# Mutating a minibinder against a SegE-like GIY-YIG domain protein

The surface covered by the binder was a largely hydrophobic helix face and a neighboring methionine-rich loop, with charged residues around the rim. It belonged to a putative endonuclease from Enterobacteriaceae, a SegE-like GIY-YIG domain-containing protein. The 63-residue minibinder laid two helices across it.

Target sequence: MVDWLYSPDWSEDDITCGRYAGFVYVFFFPDTEEKYIGVKQIYKGIKDAKKIKESSIENGWREYKTSSKRVQDMIDSGMNYTRTILWAFPTMTEANYAEAMLIMIHSLDYNILNMAMMSKCRLPKGEQQRKMRGIIQTIEGWLN

Starting binder: NRERAEQREALIRQYKEEVRAIFERRADLRRAGEGSGRELRERLARELYRLLDEYEAKLRALQ

Predicted starting complex, target first:
């Protein structure tokens, strides 16, 4: 299992600092240029970072291979790949929204492994919504 | 050929702009109190899938 890569200004310490409930990520297969976009909750049962405690248990994010059987099979077959944490969010509402936007934006890319699926997601509000526009623009710059 | 590839790339960019606009419009409606969260999510899904179908057809026509 390759180590997580981090987008600029992000680090492992940021993920576990207690300010974030979940993150969006990308798996990239350089030989085929295929990519898979996903989301991961950092702590078991914690959808809002305000509820994180010292006793909170990590949700297996360090060795995570995605929920995609196709991606798991590609990794298990020995394909070269990277996995990058793109952005972490204080709430799973924000993380799920960001994932949905990114998947739909990239649904017509020939190299996208995601199926175009609208999951249940709630709209972020107020300042979260304003920040989301800039966050997605930044992530899009890194993805292509 | 290069012209067809450029046309395909332009369609994909246009699609991405429209996807962003649909998400923004839904967020604006939610801020304004227009409808329940469930109703807005269902409308969002319909609009996005209609847009996807439209652009898949346009891309297929370029072949």
């Amino acid at each position: 299992m390759v180590d997580w890569l981090y987008s600029p200004d992000w680090s492992e310490d940021d993920i576990t600092c207690g300010r974030y409930a979940g993150f969006v990520y990308v798996f990239f297969f350089p030989d085929t240029e295929e990519k898979y976009i996903g989301v991961k909750q950092i702590y078991k049962g914690i959808k809002d970072a305000k509820k994180i405690k010292e006793s909170s248990i990590e949700n297996g994010w360090r060795e995570y291979k995605t929920s995609s059987k196709r991606v798991q099979d590609m990794i298990d077959s020995g394909m070269n790949y990277t996995r990058t944490i793109l952005w972490a969010f204080p709430t799973m509402t924000e993380a799920n929204y960001a994932e949905a936007m990114l998947i739909m934006i990239h649904s017509l890319d020939y190299n996208i492994l995601n199926m175009a699926m609208m999951s249940k997601c709630r709209l972020p509000k107020g300042e979260q919504q304003r920040k989301m526009r800039g966050i997605i623009q930044t992530i899009e710059g890194w993805l292509n | 050929n290069r012209e067809r590839a450029e046309q395909r790339e332009a369609l994909i960019r246009q699609y991405k702009e429209e996807v962003r606009a649909i998400f923004e419009r839904r967020a604006d409606l939610r801020r304004a109190g227009e409808g329940s969260g469930r109703e807005l999510r269902e409308r969002l899904a319909r609009e996005l899938y209609r847009l996807l179908d439209e652009y898949e057809a346009k891309l297929r026509a370029l072949q």

None of these binders was made or assayed; all structures and binding effects were predicted. Each mutant was built from and compared with the reference, the best design so far, which was initially the starting binder.

## 1. F23Y and L59K

Binder F23, in helix 1, rested on target Y97 and M101, and L59, in helix 2, on target L108. With F23Y and L59K introduced, predicted affinity fell. The mutant could not be placed reliably. Both mutations put polar groups at hydrophobic contacts, so either may have been responsible.

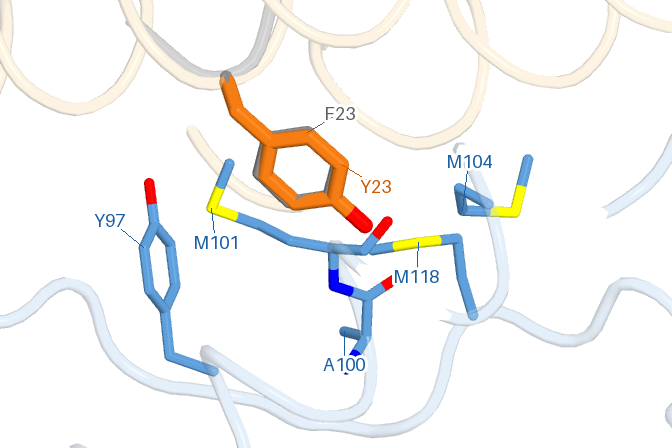
F23Y overlaid on the reference pose, with the old side chain gray, the new one orange and target residues, including Y97 and M101, blue. The close-ups each come from a single predicted structure, whose polar contacts are dashed; only those that persist from model to model count as bonds in the text.

## 2. E24A and Y49M

Binder E24, in helix 1, formed a salt bridge with target R133. Y49, in helix 2, lay along target A116 to M118 and hydrogen-bonded to that backbone. The E24A/Y49M mutant was expected to bind less avidly than the reference. No dependable pose emerged, but losing either polar interaction without compensation could explain the result.

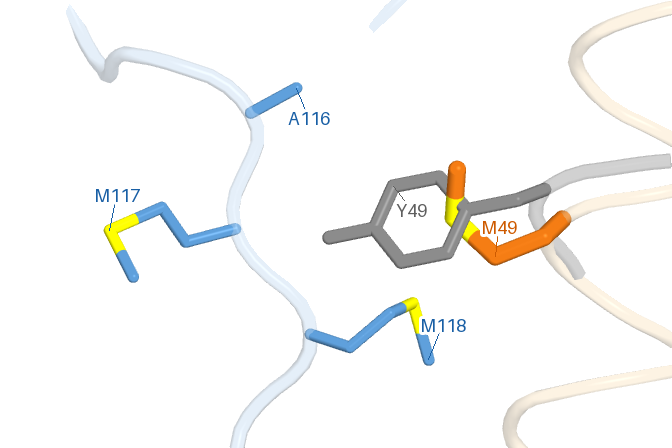
Y49M beside target A116, M117 and M118.

## 3. A27E

Binder A27, in helix 1, touched target Q129 and hydrogen-bonded to it through its backbone. Introducing A27E gave a decline in predicted binding. The pose was uncertain. Glutamate may have fitted poorly in these surroundings, which included the binder's acidic E24 one turn away.

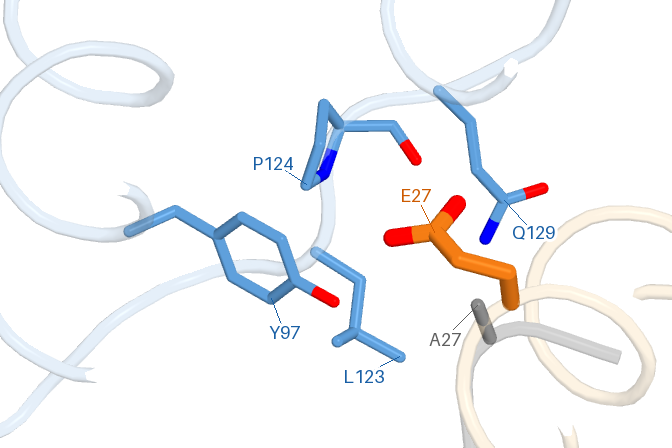
A27E overlaid on the reference pose near target Y97 and Q129.

## 4. Y15W, K16Y, R30L and R41M

In helix 1, binder Y15 touched target L108 and the M104 backbone, K16 met target I105 and D109, and R30 met target L123. R41, in helix 2, lay on target K120 and C121. The status of this mutant was diminished predicted affinity versus the reference. With several mutations and no clear pose, the cause remained open.

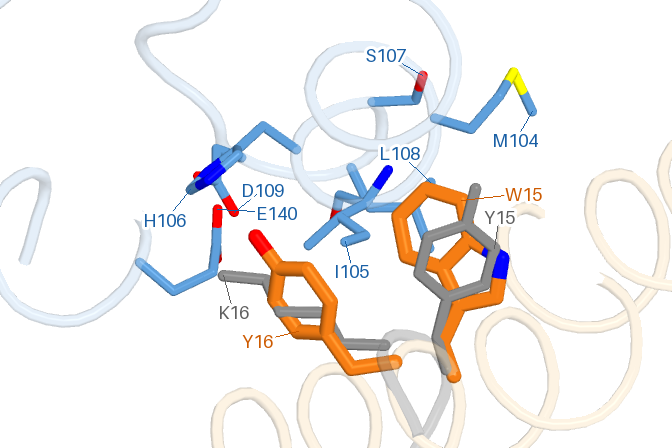
K16Y and Y15W overlaid on the reference pose near target I105, L108 and D109.

## 5. K16L

Binder K16 lay against target I105 and formed a salt bridge with D109. What happened to predicted binding with K16L was that it went down. The new contacts were unresolved, but leucine cannot pair with aspartate, which suggested that the positive charge mattered.

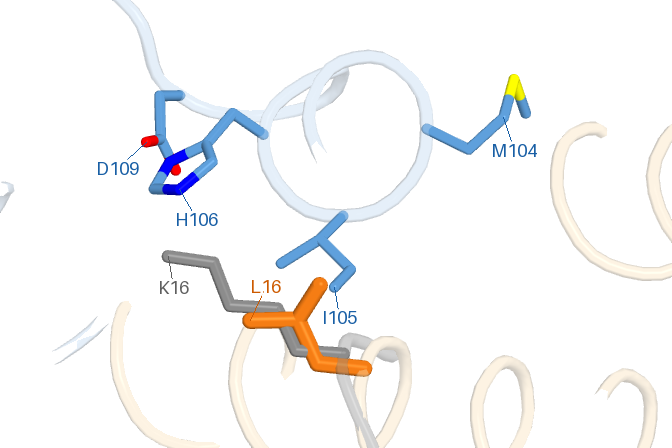
K16L overlaid on the reference pose near target I105 and D109.

## 6. A27K, R30Y, L52F and E56P

Binder A27 touched target Q129 and R30 touched target L123, while L52 and E56, in helix 2, both met target L108. With these mutations introduced, computed affinity fell. No trustworthy pose was found. Proline may have distorted helix 2, although its effect was not isolated.

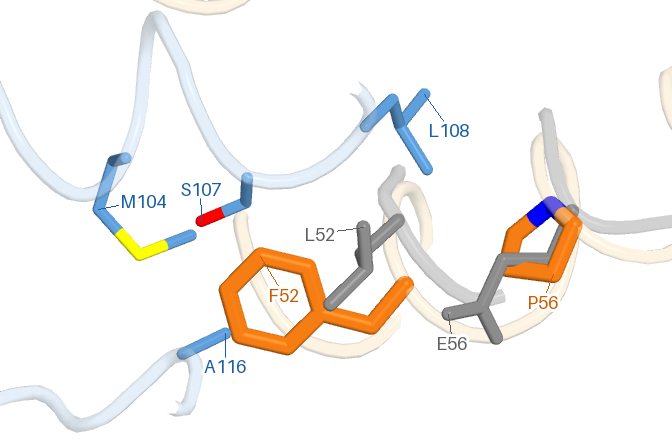
L52F and E56P overlaid on the reference pose near target M104 and L108.

## 7. Y15N, F23I, L52V and L59A

Binder Y15, L52 and L59 gathered around target L108, and F23 covered target Y97 and M101. This mutant was expected to bind less avidly than the reference. Its placement was unclear, but every replacement was smaller and probably buried less hydrophobic surface.

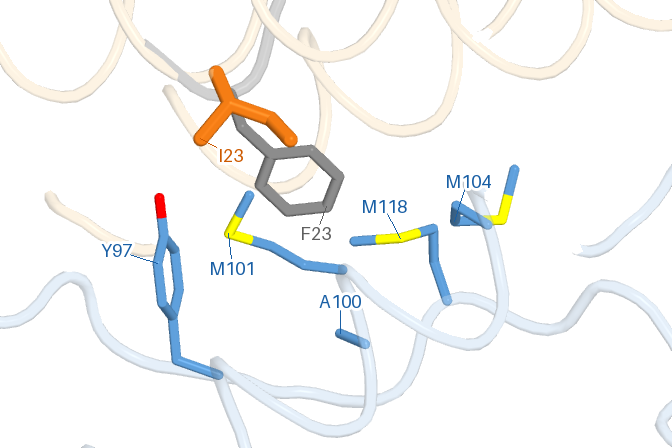
F23I overlaid on the reference pose near target Y97, M101 and M104.

## 8. L59F

Binder L59, near the end of helix 2, contacted target L108. Introducing L59F brought a decline in modelled binding. No convincing pose resulted. Since phenylalanine is also hydrophobic, its size or shape was the likely problem.

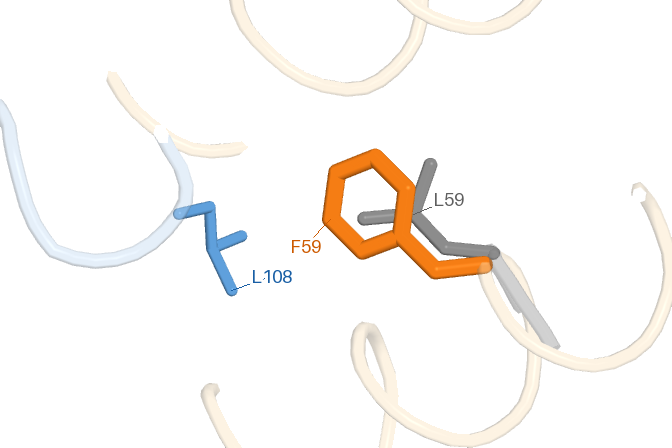
L59F overlaid on the reference pose beside target L108.

## 9. K16R and R30Y

Binder K16 paired with target D109, while R30 rested on target L123 near the like-charged K125. The status of K16R with R30Y was improved predicted affinity, and this mutant became the reference.

R16 kept the contacts with target I105 and D109, despite approaching the target's positive K35. Y30 lay against target L123 and K125. Binder L40 gained contact with target L123, while binder R26 and E56 loosened their contacts and A27 lost its hydrogen bond. Removing a repulsion while keeping the salt bridge plausibly helped, but neither mutation was tried alone.

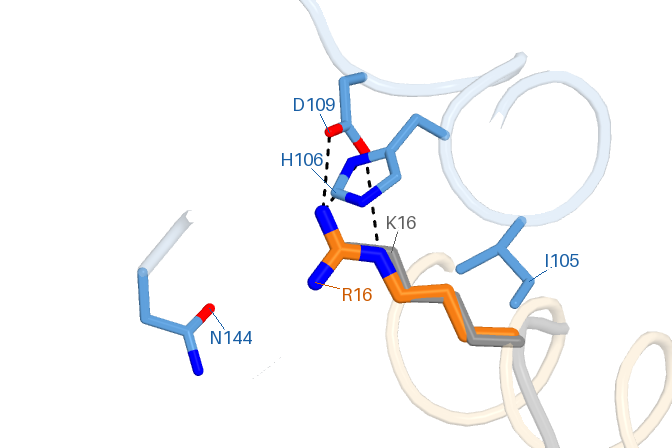
K16R beside target I105 and D109.

## 10. R31K and E56D

Binder R31, in helix 1, had no lasting target contact, and E56 only grazed target L108. With R31K and E56D, predicted binding went down sharply. The pose became unreliable, and the old contacts did not explain so large a loss. Aspartate's weaker preference for helices may have contributed.

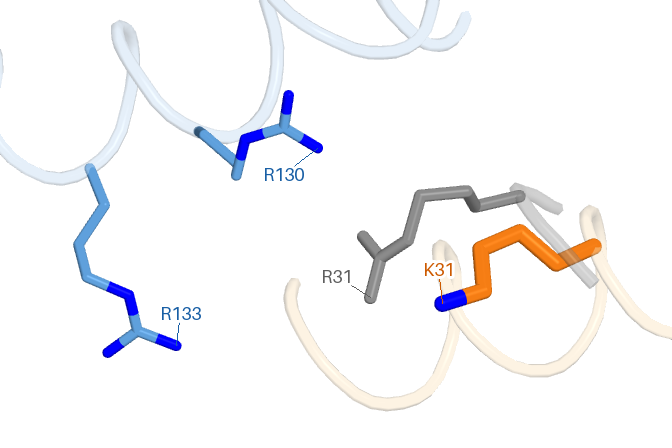
R31K with target R130 and R133.

## 11. L40I

Binder L40, in helix 2, leaned on target L123. With L40I introduced, predicted affinity fell. I40 still touched the same residue, so the contacts offered no explanation. Isoleucine's branch near the backbone may have suited the helix less well.

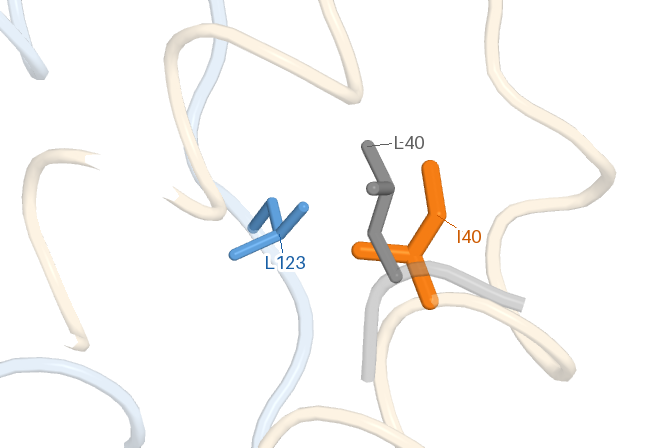
L40I beside target L123.

## 12. F23V and L40Q

Binder F23 sat among target Y97, M101 and M118, and L40 touched target L123. The F23V/L40Q mutant was expected to bind far less avidly than the reference. It had no well-defined pose. Valine probably could not fill the ring's space, and polar glutamine may have weakened the other hydrophobic contact.

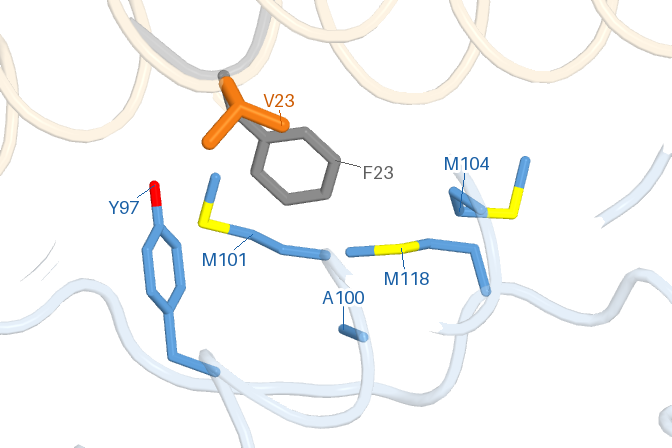
F23V overlaid on the reference pose near target Y97, M101 and M118.

## 13. Y15R, R16Q, V19A and L52F

Binder Y15 and L52 touched target L108, R16 paired with target D109, and V19, in helix 1, covered target M104 and I105. Introducing these mutations gave a steep decline in predicted binding. The arrangement was uncertain, but losing the salt bridge and nearby hydrophobic packing together was a plausible cause.

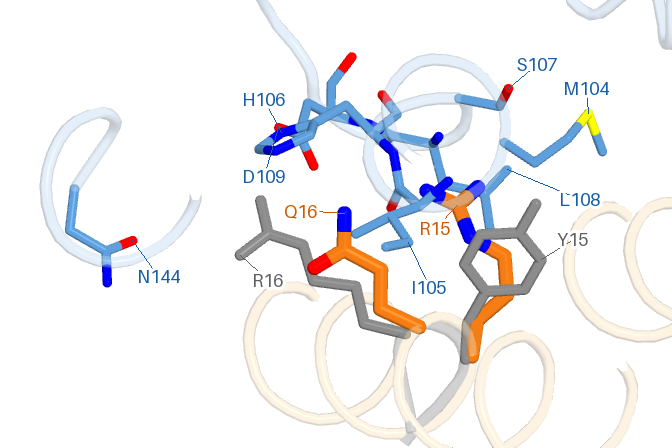
R16Q and Y15R overlaid on the reference pose near target M104, L108 and D109.

## 14. Y30L, S36T, R41A and Y49M

Binder Y30 touched target L123 and K125, and S36, in the binder's loop, had no stable partner. R41 and Y49 hydrogen-bonded to the target backbone at C121 and M118, respectively. The status of this mutant was predicted affinity roughly retained, and the reference was kept.

L30 still met target L123, and T36 stayed free. A41 only brushed target C121 and L123, as M49 did target M104 and A116. The lost hydrogen bonds were apparently dispensable here, or their loss was offset.

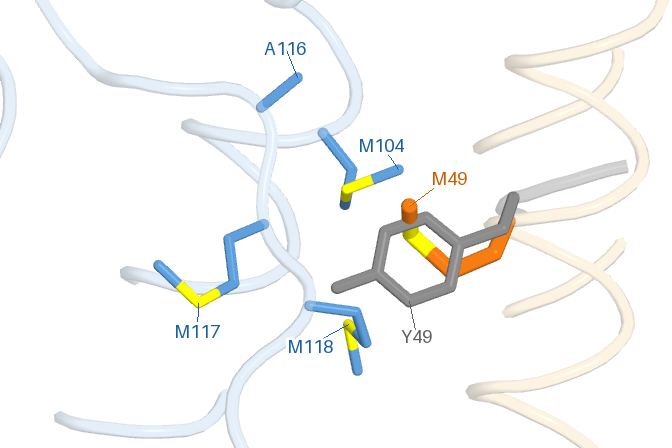
Y49M near target M104, A116 and M118.

## 15. R26Y

Binder R26, in helix 1, made only marginal contact with target L123. What happened to predicted binding with R26Y was that it went up greatly, and this mutant became the reference.

Y26 also just skimmed target L123, while binder E56 regained contact with target L108. The gain belonged to this mutation, yet the contacts hardly explained it. Removing a positive charge near a basic target loop, or steadying the binder's fold, could have helped.

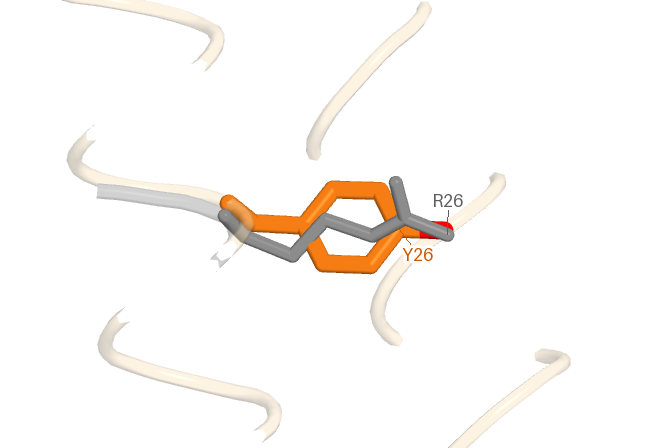
R26Y, with no target residue close enough to be drawn.

## 16. E24M and Y30R

Binder E24 paired with target R133, and Y30 lay along target L123, P124 and K125. With E24M and Y30R introduced, predicted affinity fell steeply. M24 touched target M101 and R133 without a salt bridge. R30 touched target L123 and K125, bringing like charges together again. Both changes probably worsened the match to this basic rim.

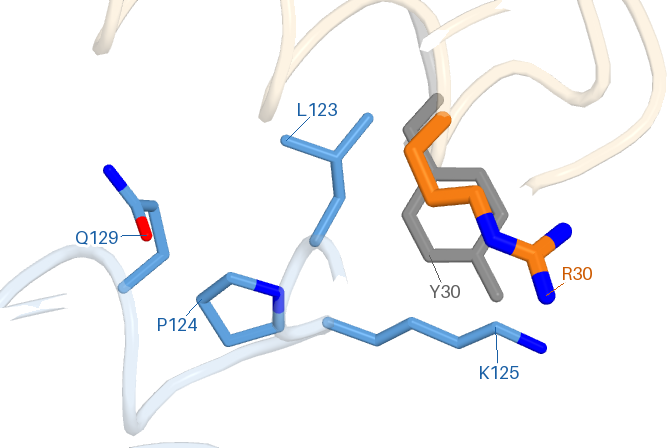
Y30R beside target L123, P124 and K125.

## 17. F23M, E24D, Y49A and Y55L

Binder F23 nestled among target Y97, M101, M104 and M118, and E24 paired with target R133. In helix 2, Y49 met target M117 and M118, and Y55 met target L108. This mutant was expected to bind far less avidly than the reference. It could not be positioned reliably. Losing three aromatic rings and shortening the acid may each have contributed.

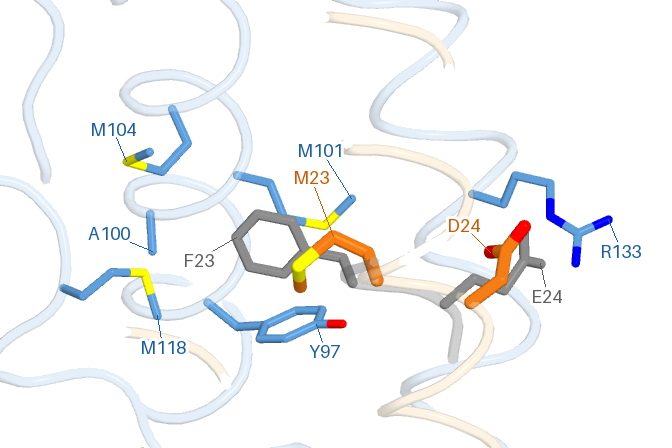
F23M and E24D overlaid on the reference pose near target Y97, M101 and R133.

## 18. Y55R

Binder Y55 rested against target L108. Introducing Y55R produced a large decline in predicted binding. No credible pose remained. A flexible, charged side chain was probably a poor substitute for a ring in this hydrophobic cluster.

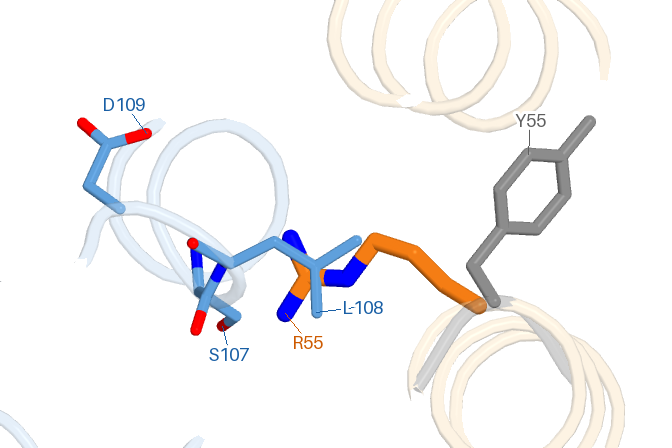
Y55R overlaid on the reference pose near target S107, L108 and D109.

## 19. E24A, A27E, R41S and L44M

Binder E24 paired with target R133, and A27 touched target Q129. In helix 2, R41 hydrogen-bonded to the backbone of target S119 and C121, and L44 touched target M118. The status of this mutant was improved predicted affinity, and it became the reference.

E27 took over the salt bridge to target R133, hydrogen-bonded to Y97 and touched Q129. The A24 backbone also hydrogen-bonded to target R133. S41 lay against target R122 and hydrogen-bonded to the L123 backbone, while M44 rested on target L123.

A27E alone and E24A with Y49M had both lowered predicted binding. Moving the acid may therefore have worked better than adding or removing one, although the other mutations and the changed reference could also have been responsible.

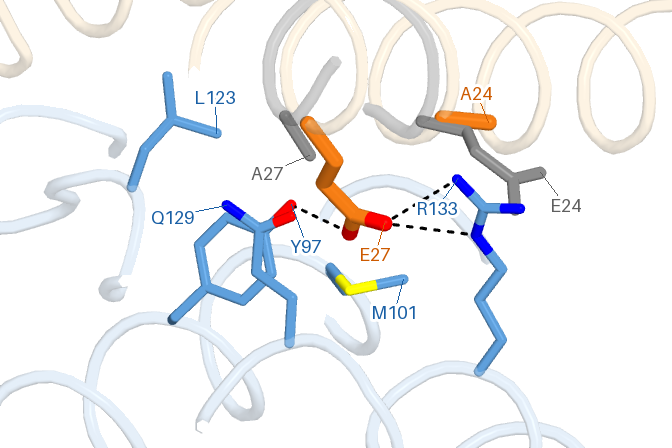
A27E and E24A beside target Y97, Q129 and R133.

## The resulting design

Mutant 19 was the best design overall, with a confidently modelled interface and far better predicted binding than the starting binder. It carried K16R, E24A, R26Y, A27E, R30Y, R41S and L44M.

Final binder: NRERAEQREALIRQYREEVRAIFARYEDLYRAGEGSGRELSERMARELYRLLDEYEAKLRALQ

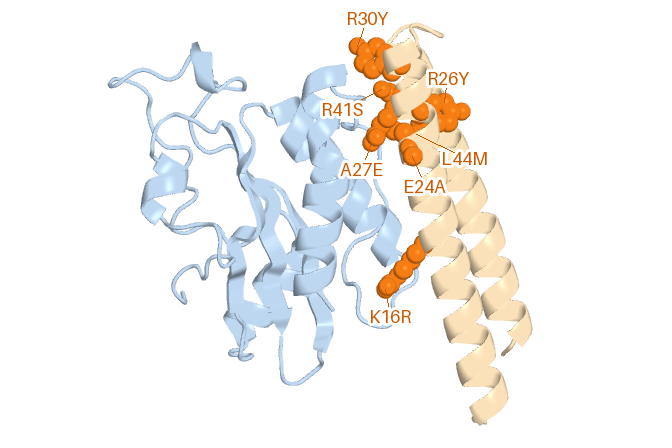
The whole final complex, with the target pale blue, the binder pale orange and side chains that differ from the start as orange spheres.

## What the target wanted from a binder

The predictions favored a closely fitted hydrophobic center. Binder F23 sat among target Y97, M101, M104 and M118, supported by binder V19 and L48. Binder Y15, L52, Y55 and L59 surrounded target L108. Single mutations supported tyrosine over arginine at 55 and leucine over phenylalanine at 59. Every mutant that replaced F23 fared worse, though each carried other changes.

At the rim, the predictions favored complementary charge: a positive residue at binder position 16 for target D109, and an acid for target R133 at position 24 or 27, apparently not both. Near the basic loop around target L123, they preferred tyrosine to arginine at binder position 26 and probably an uncharged side chain at 30. Binder S41 and M44 also engaged that stretch, and Y49 held target M118, though positions 41 and 49 tolerated change in some combinations.

The predictions argued against shrinking the central side chains or making them polar, removing the salt bridges to target D109 or R133 without replacement, and placing positive charge beside target K125. More tentatively, they disfavored poor helix formers at binder position 56.